# A helical minibinder at the surface of a ChrB domain protein

The target, a ChrB N-terminal domain-containing protein from Chloroflexota, had this sequence: MDWLLFTYWLPAEPSRKRVFVWRQLKKLGALSMEGAGWLIPNAEPFAMKIKDIYKSVEELEGTANLYSVSDFSEAQEQRAIQRFQHERDREYAEIIKECHKMLRHMERERQHQEFNFEEVQELEGDLEKINRWLAEARERDFWDVATREEVEELIREAETGLAAFTQETFERMQNLEPENGKDTDIDNIERRN

The 84-residue starting binder was: MDFDRAELYEEIKDMSPLQIRDKFEDFMEEQEDLIKDAAEDARIESGGSLNEDDLEFLRDVVEEAEEELGEFAEVAEEVLEERQ

Folding the sequences together gives this model.
Amino acid sequence: MDWLLFTYWLPAEPSRKRVFVWRQLKKLGALSMEGAGWLIPNAEPFAMKIKDIYKSVEELEGTANLYSVSDFSEAQEQRAIQRFQHERDREYAEIIKECHKMLRHMERERQHQEFNFEEVQELEGDLEKINRWLAEARERDFWDVATREEVEELIREAETGLAAFTQETFERMQNLEPENGKDTDIDNIERRN
Amino acid sequence: MDFDRAELYEEIKDMSPLQIRDKFEDFMEEQEDLIKDAAEDARIESGGSLNEDDLEFLRDVVEEAEEELGEFAEVAEEVLEERQ
């Protein structure tokens, strides 16, 4: 397949420009080639995004070069693909850890009977973050690594758990409110504790 | 250049205080991941022996992360104060 090799140079001062370009390359999922530059598939959306980084280097008064590379040995290409896939696996592993944290959080709240709106909002935020991380990792996942399926299964489990937690929270809030003149009594409170 | 205060303001201006805190925590985690990535890149390129350029780059990454976290906090504070 075709690859792009990106190299750049920036003035040593200010160093924040160097950090900025590096961040953009990491966000794109480009592979650092240990001083030889940065490698990425010559395919969309990567090809368009690397050109934006190219322009950024020039706007920062640096020099950038972008080369098409097609003369890889099969062994070199397979190592590059494996490194690219390995980065995605690490990203998915972080998402998996976050899913497990959310699932454990919900389980603790269920065990302690802590069903309240603040917990629902926190869990909704956790799930939103997890979905955003997955979407970003998917954009970089040119080869669609198998670990993605485990992530998606855990997300479905987290979604199901959150829906149940949210429903239980609403039901408990309704039971605490008077219903046609009913009052919350002491027996109800004691049984919940 | 990377961090846009006006874009952040527009993004969080209608969020609840809890949502803003959650977004700040997400931003902190992103900065931590970038620092970990920088350390790993430096370790790989050096073969496990960091030179002065590697250490300076790592300091630069940490310093930029601290600056961006501070700017996030300032924008969040502006949004919350405007509601007073």

The site included a basic target helix bearing Arg16, Arg18, Arg23 and Lys26 around the hydrophobic Val19 and Trp22. Nearby lay a strand-and-loop segment from Ser32 to Trp38 and a helical flank carrying Glu122, Asp126 and Lys129. The binder met this surface mainly with helices 2 and 3.

None of these binders was made or assayed; all structures and outcomes were computed. Each variant was built from and compared with the baseline, the best design up to that point.

## Helix 2 and helix 3 across the site

E29Y ranked worse than the starting design. Glu29, on binder helix 2, had formed a salt bridge with target Lys129 while lying near the like-charged target Glu98. The tyrosine variant could not be placed reliably, so losing the bridge was only a possible explanation.

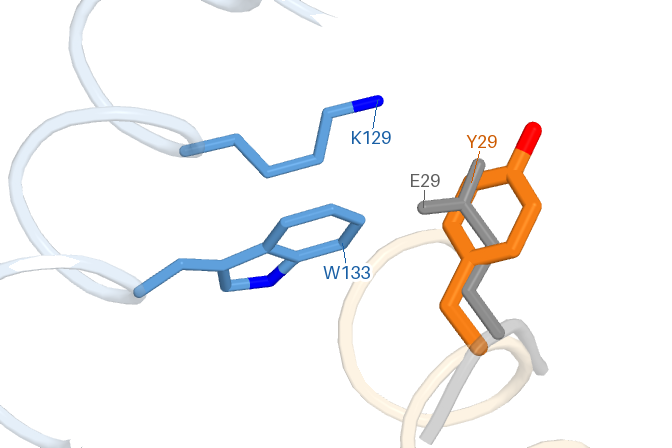
E29Y near target Lys129 and Trp133, with the old side chain gray, the new one orange and target residues blue. Each close-up shows one of several predicted models, with close polar atoms joined by dashes; only those that persist from model to model count as bonds in the text.

With L34M, predicted affinity increased, and this variant became the baseline. Like leucine, the helix 2 methionine rested against target Trp22 and Arg23. The binder shifted, however, bringing its Asp41 against target Lys26 and Ser32 and its Glu45 against target Ala36, while some polar contacts disappeared elsewhere. The benefit may have come from this repositioning.

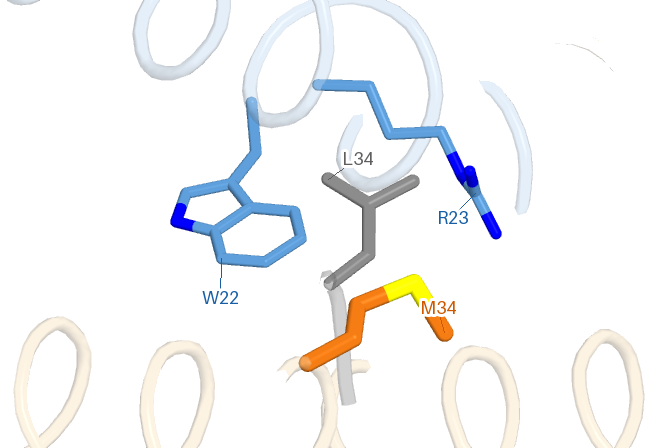
L34M with target Trp22 and Arg23.

D60P came out far behind in the prediction. Asp60, on binder helix 3, had hydrogen-bonded to target Ser15 and leaned on Arg16; with proline, no dependable binding arrangement emerged. Proline lacks the backbone amide hydrogen that helices rely on, so it may have distorted the helix as well as removing those contacts.

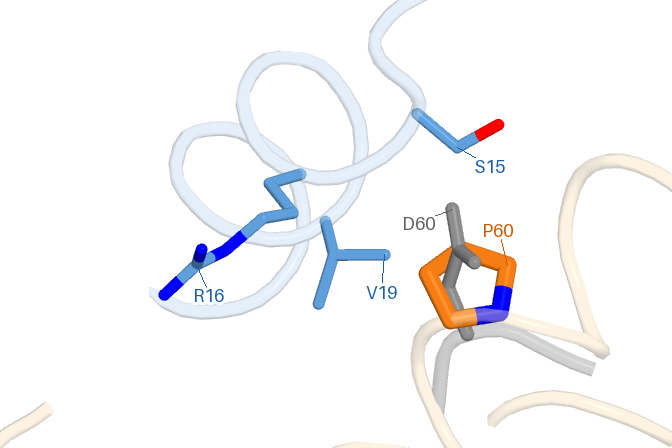
D60P with target Ser15, Arg16 and Val19.

## Helix 2 near the target's strands and loop

A42M ranked far worse. Binder Ala42 had made no lasting contact with the target, and the methionine variant's placement was uncertain. Contacts did not explain the result, although a larger side chain might have disturbed the binder's own packing.

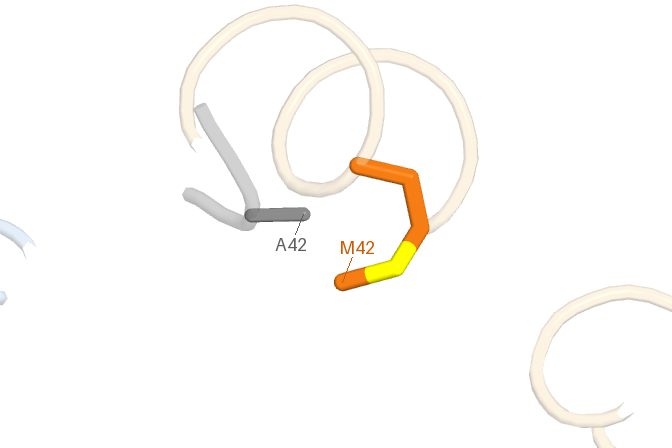
A42M, with no target residue near enough to show.

The modelled interface deteriorated with E45D. Binder Glu45 had lain against target Ala36 and shared a backbone-to-backbone hydrogen bond with Gly35. Aspartate only grazed target Ser32, Glu34 and Gly35, and the binder moved, taking its Asp41 off target Ser32. The same charge on a shorter side chain apparently fitted this segment less well.

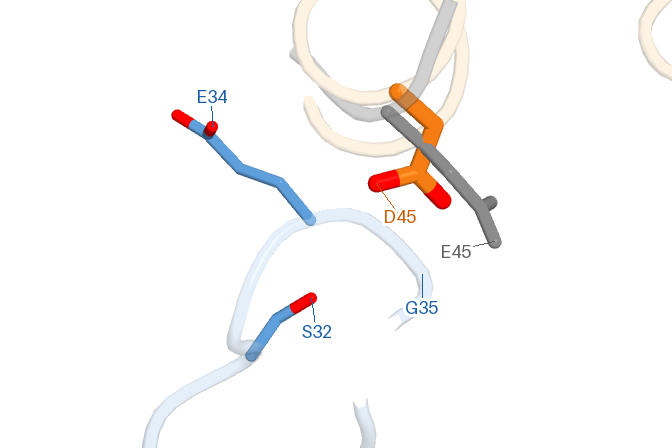
E45D near target Ser32, Glu34 and Gly35, with the old binder superimposed on the new pose.

E45Q was predicted to bind far better and joined L34M in the baseline. Gln45 kept glutamate's contacts with target Gly35 and Ala36, added packing against Ser32 and Trp38, and hydrogen-bonded to the Gly37 backbone. Binder Asp41 also gained a hydrogen bond to target Ser32. Glutamine has glutamate's reach, but its neutral amide can donate hydrogen bonds and is easier to bury, which probably explained its advantage over both acids.

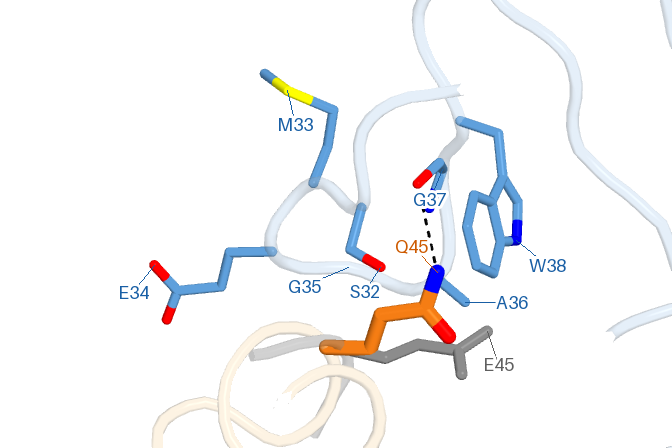
E45Q with the target segment from Ser32 to Trp38.

## The basic helix and its surroundings

Predicted affinity decreased sharply with M1F/D41E. At the binder's N terminus, methionine had brushed target Arg23 and Lys27, whereas phenylalanine brushed only Arg23. On helix 2, Glu41 kept aspartate's hydrogen bond to target Trp22 and salt bridge to Lys26, but lost the Ser32 hydrogen bond and Trp38 packing. The longer acid may have fitted poorly, though neither change was tried alone.

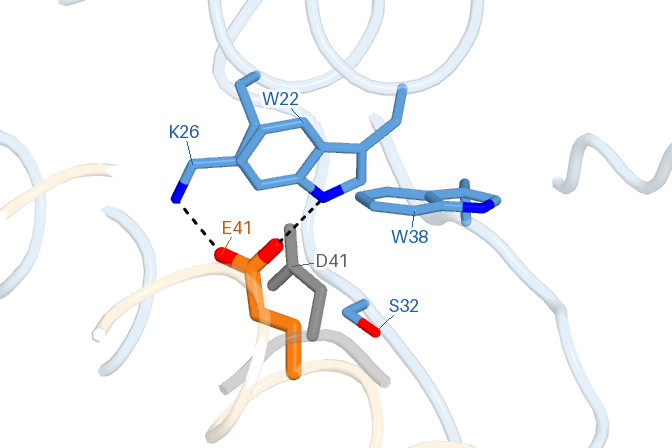
D41E with target Trp22, Lys26, Ser32 and Trp38.

E64M/E67R left the ranking about level and was not kept. On binder helix 3, Glu64 had formed salt bridges with target Arg16 and Arg23, and Glu67 with Arg16. Met64 lay against target Val19 and Arg23, while Arg67 found no consistent partner. Nonpolar packing and a new bridge from binder Glu11 to target Lys129 may have offset the losses.

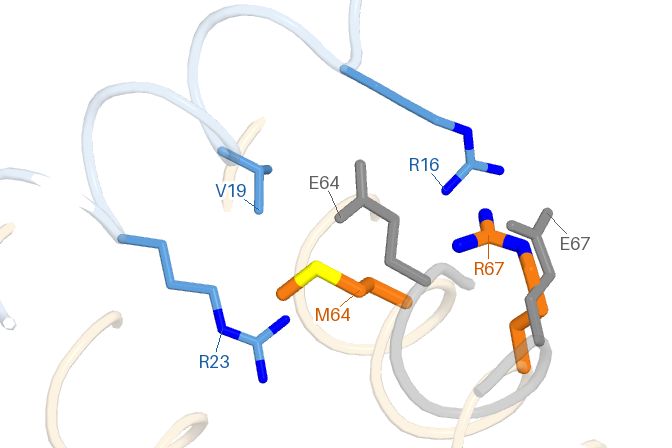
E64M/E67R with target Arg16, Val19 and Arg23.

D60E/V61W was predicted to bind far worse. Binder Glu60 lost aspartate's hydrogen bond to target Ser15 and paired with Arg18 instead of Arg16. Binder Trp61 extended valine's contact with target Val19 to Trp22 and Arg23, while binder Met34 lost its hold on Trp22. Crowding by the indole or altered polar contacts could have been responsible.

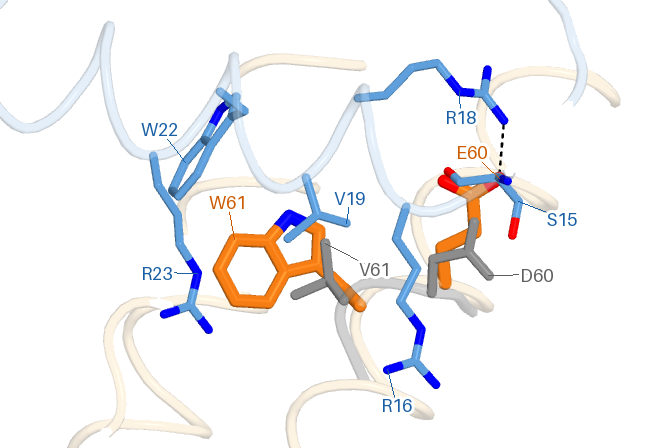
D60E/V61W with target Ser15, Arg16, Arg18, Val19, Trp22 and Arg23.

E29A made little difference to the prediction, and the baseline stood. Binder Glu29 no longer engaged the target steadily in this baseline, and neither did alanine. The acid therefore seemed dispensable here; the earlier tyrosine result could have reflected its bulk or the different starting pose.

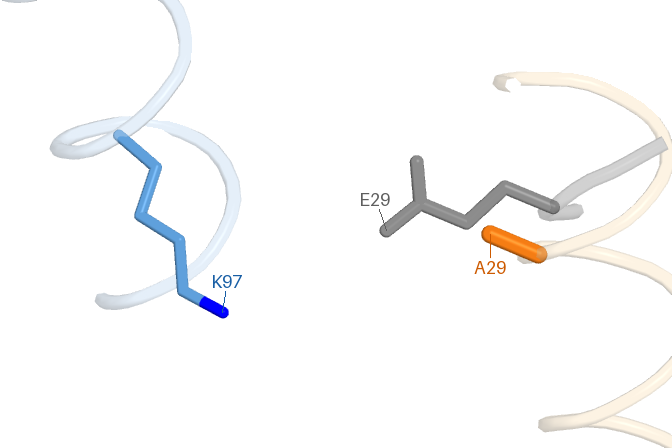
E29A with target Lys97.

E64A/E68P came out behind in the prediction. Binder Ala64 gave up glutamate's bridges to target Arg16 and Arg23 and scarcely reached Val19. Binder Pro68 lost a faint contact with target Arg23, and binder Asp60 separated from target Arg16. Reduced packing and a proline within helix 3 were both plausible causes.

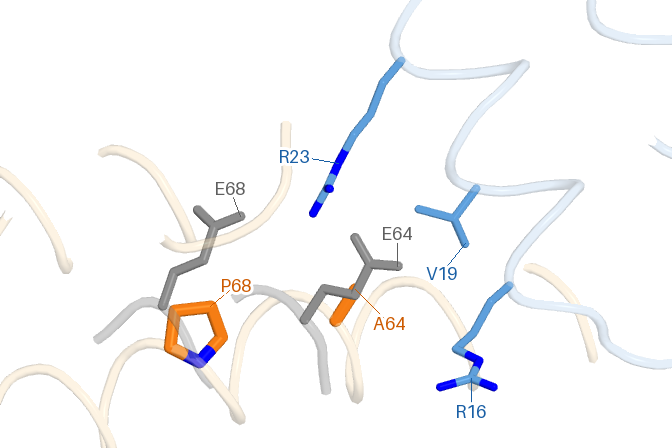
E64A/E68P with target Arg16, Val19 and Arg23.

E64Y ranked about even with the baseline and was not adopted. Tyrosine lost glutamate's salt bridges but lay along target Arg16, Val19 and Arg23, hydrogen-bonding to the last. Binder Glu56 and Asp60 also lost their hydrogen bonds to target Ser15. As with methionine, packing at position 64 seemed able to compensate for charge.

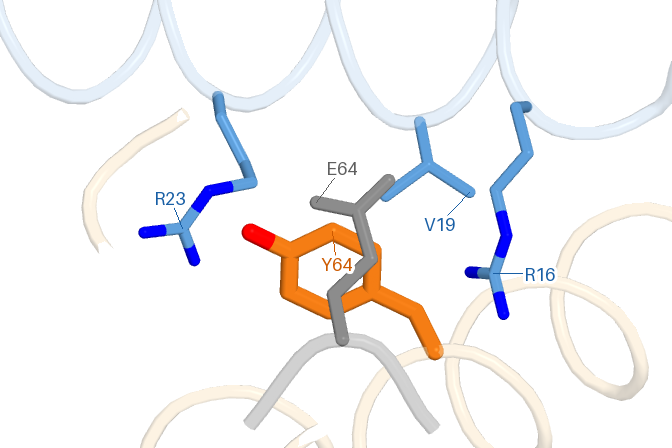
E64Y with target Arg16, Val19 and Arg23.

Predicted affinity held roughly steady with M34V, so methionine stayed. Valine kept the helix 2 contact with target Trp22 but not that with Arg23, suggesting that Trp22 was the more important partner. The contacts did not explain why leucine had ranked below methionine while valine matched it.

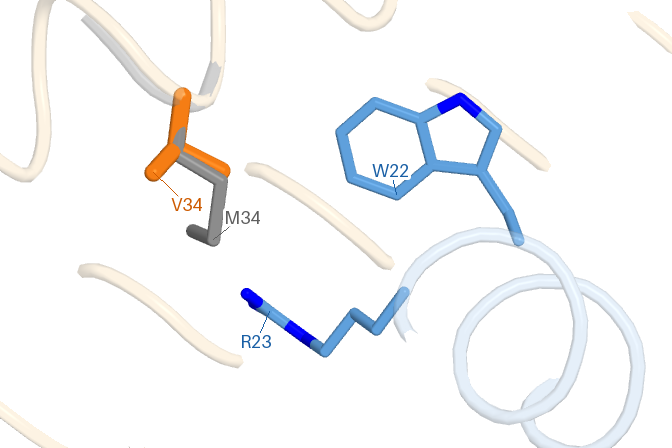
M34V with target Trp22 and Arg23.

F57Y ranked worse. Both rings sat on binder helix 3 against target Arg18, Val19 and Trp22. Despite new contacts farther away, binder Ile44 lost its packing with target Ser32, and binder Asp53 and Glu56 lost hydrogen bonds to target Arg18 and Ser15, respectively. Accommodating the added hydroxyl may have unsettled the surrounding interface.

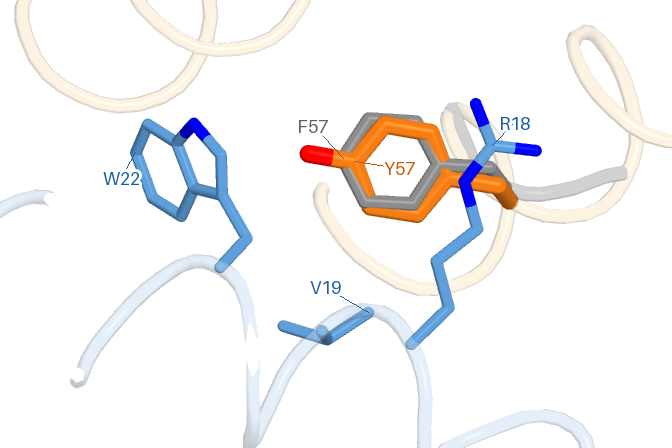
F57Y with target Arg18, Val19 and Trp22.

## The flank around Glu122

The modelled interface improved with M15F/Q19H, and both changes entered the baseline. In the binder loop before helix 2, Met15 had lacked a stable partner, whereas phenylalanine settled against target Glu122. On helix 2, His19 kept glutamine's packing with Glu122 but moved its hydrogen bond from that residue to target Asp126. Binder Ser16 gained hydrogen bonds to target Glu122, and binder Glu11 a bridge to target Lys129. Broader contact with this flank probably helped, though neither change could be credited separately.

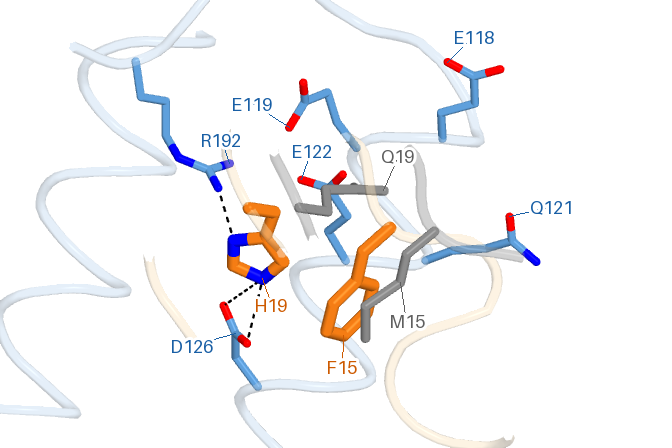
M15F/Q19H with target residues including Gln121, Glu122 and Asp126.

## Along the two long binder helices

D37P/D60F fell far behind in the prediction. Binder Asp37 had paired with target Arg90, and binder Asp60 with target Ser15 and Arg16. The variant gave no trustworthy pose. A proline in helix 2, the removal of acids facing arginines, or both could have accounted for this.

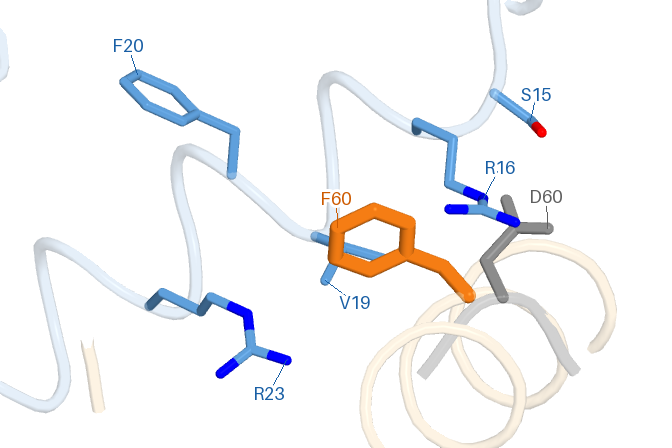
D60F superimposed on the earlier design's pose, with target Ser15, Arg16, Val19, Phe20 and Arg23.

E68Y was predicted to bind about as well as the baseline and was set aside. Tyrosine on helix 3 replaced glutamate's salt bridge to target Arg23 with a glancing contact, and binder Glu64 lost contact with target Arg16 and Val19. This edge of the interface appeared to tolerate some rearrangement.

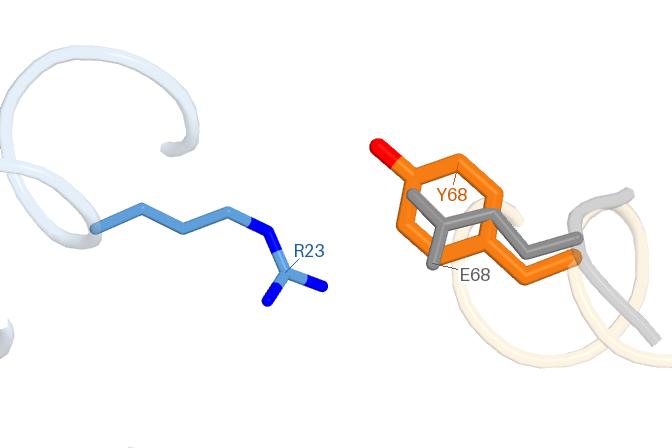
E68Y with target Arg23.

With E81D, the ranking was essentially unchanged and the baseline remained. Neither acid, late in binder helix 3, made sustained contact with the target, consistent with a position outside the interface.

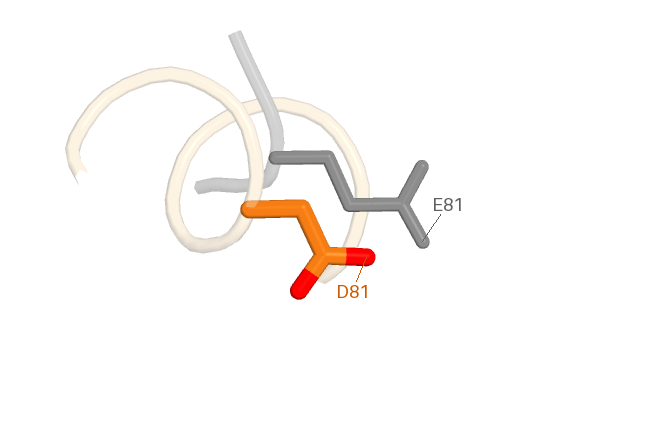
E81D, with no target residue close enough to draw.

## The interface as a whole

The best design carried M15F/Q19H/L34M/E45Q and ranked far better than the start, with a confidently predicted interface. Its sequence was: MDFDRAELYEEIKDFSPLHIRDKFEDFMEEQEDMIKDAAEDARIQSGGSLNEDDLEFLRDVVEEAEEELGEFAEVAEEVLEERQ

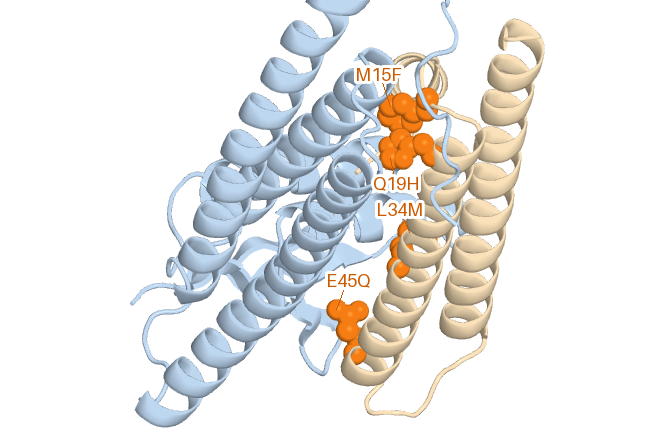
The final complex, with the target pale blue, the binder pale orange and side chains that differ from the start as orange spheres.

The predictions favored a binder that covered target Val19 and Trp22 with nonpolar groups and met the neighboring strands with well-fitted polar ones. On binder helix 2, the clearest preference was for neutral glutamine at 45, able to bond to the target backbone. Methionine or valine served at 34, and on helix 3 phenylalanine was preferred to tyrosine at 57. Binder Phe15 and His19 together suited the acidic flank.

Short acids at binder positions 41 and 60 and a compact valine at 61 looked worth preserving, although that evidence came from paired changes or proline. Position 64 accepted glutamate or a sizeable packing side chain, while alanine at 29, tyrosine at 68 and aspartate at 81 made little difference. The predictions argued against acids at 45, methionine at 42, tyrosine at 29, and every variant that put proline into helix 2 or 3.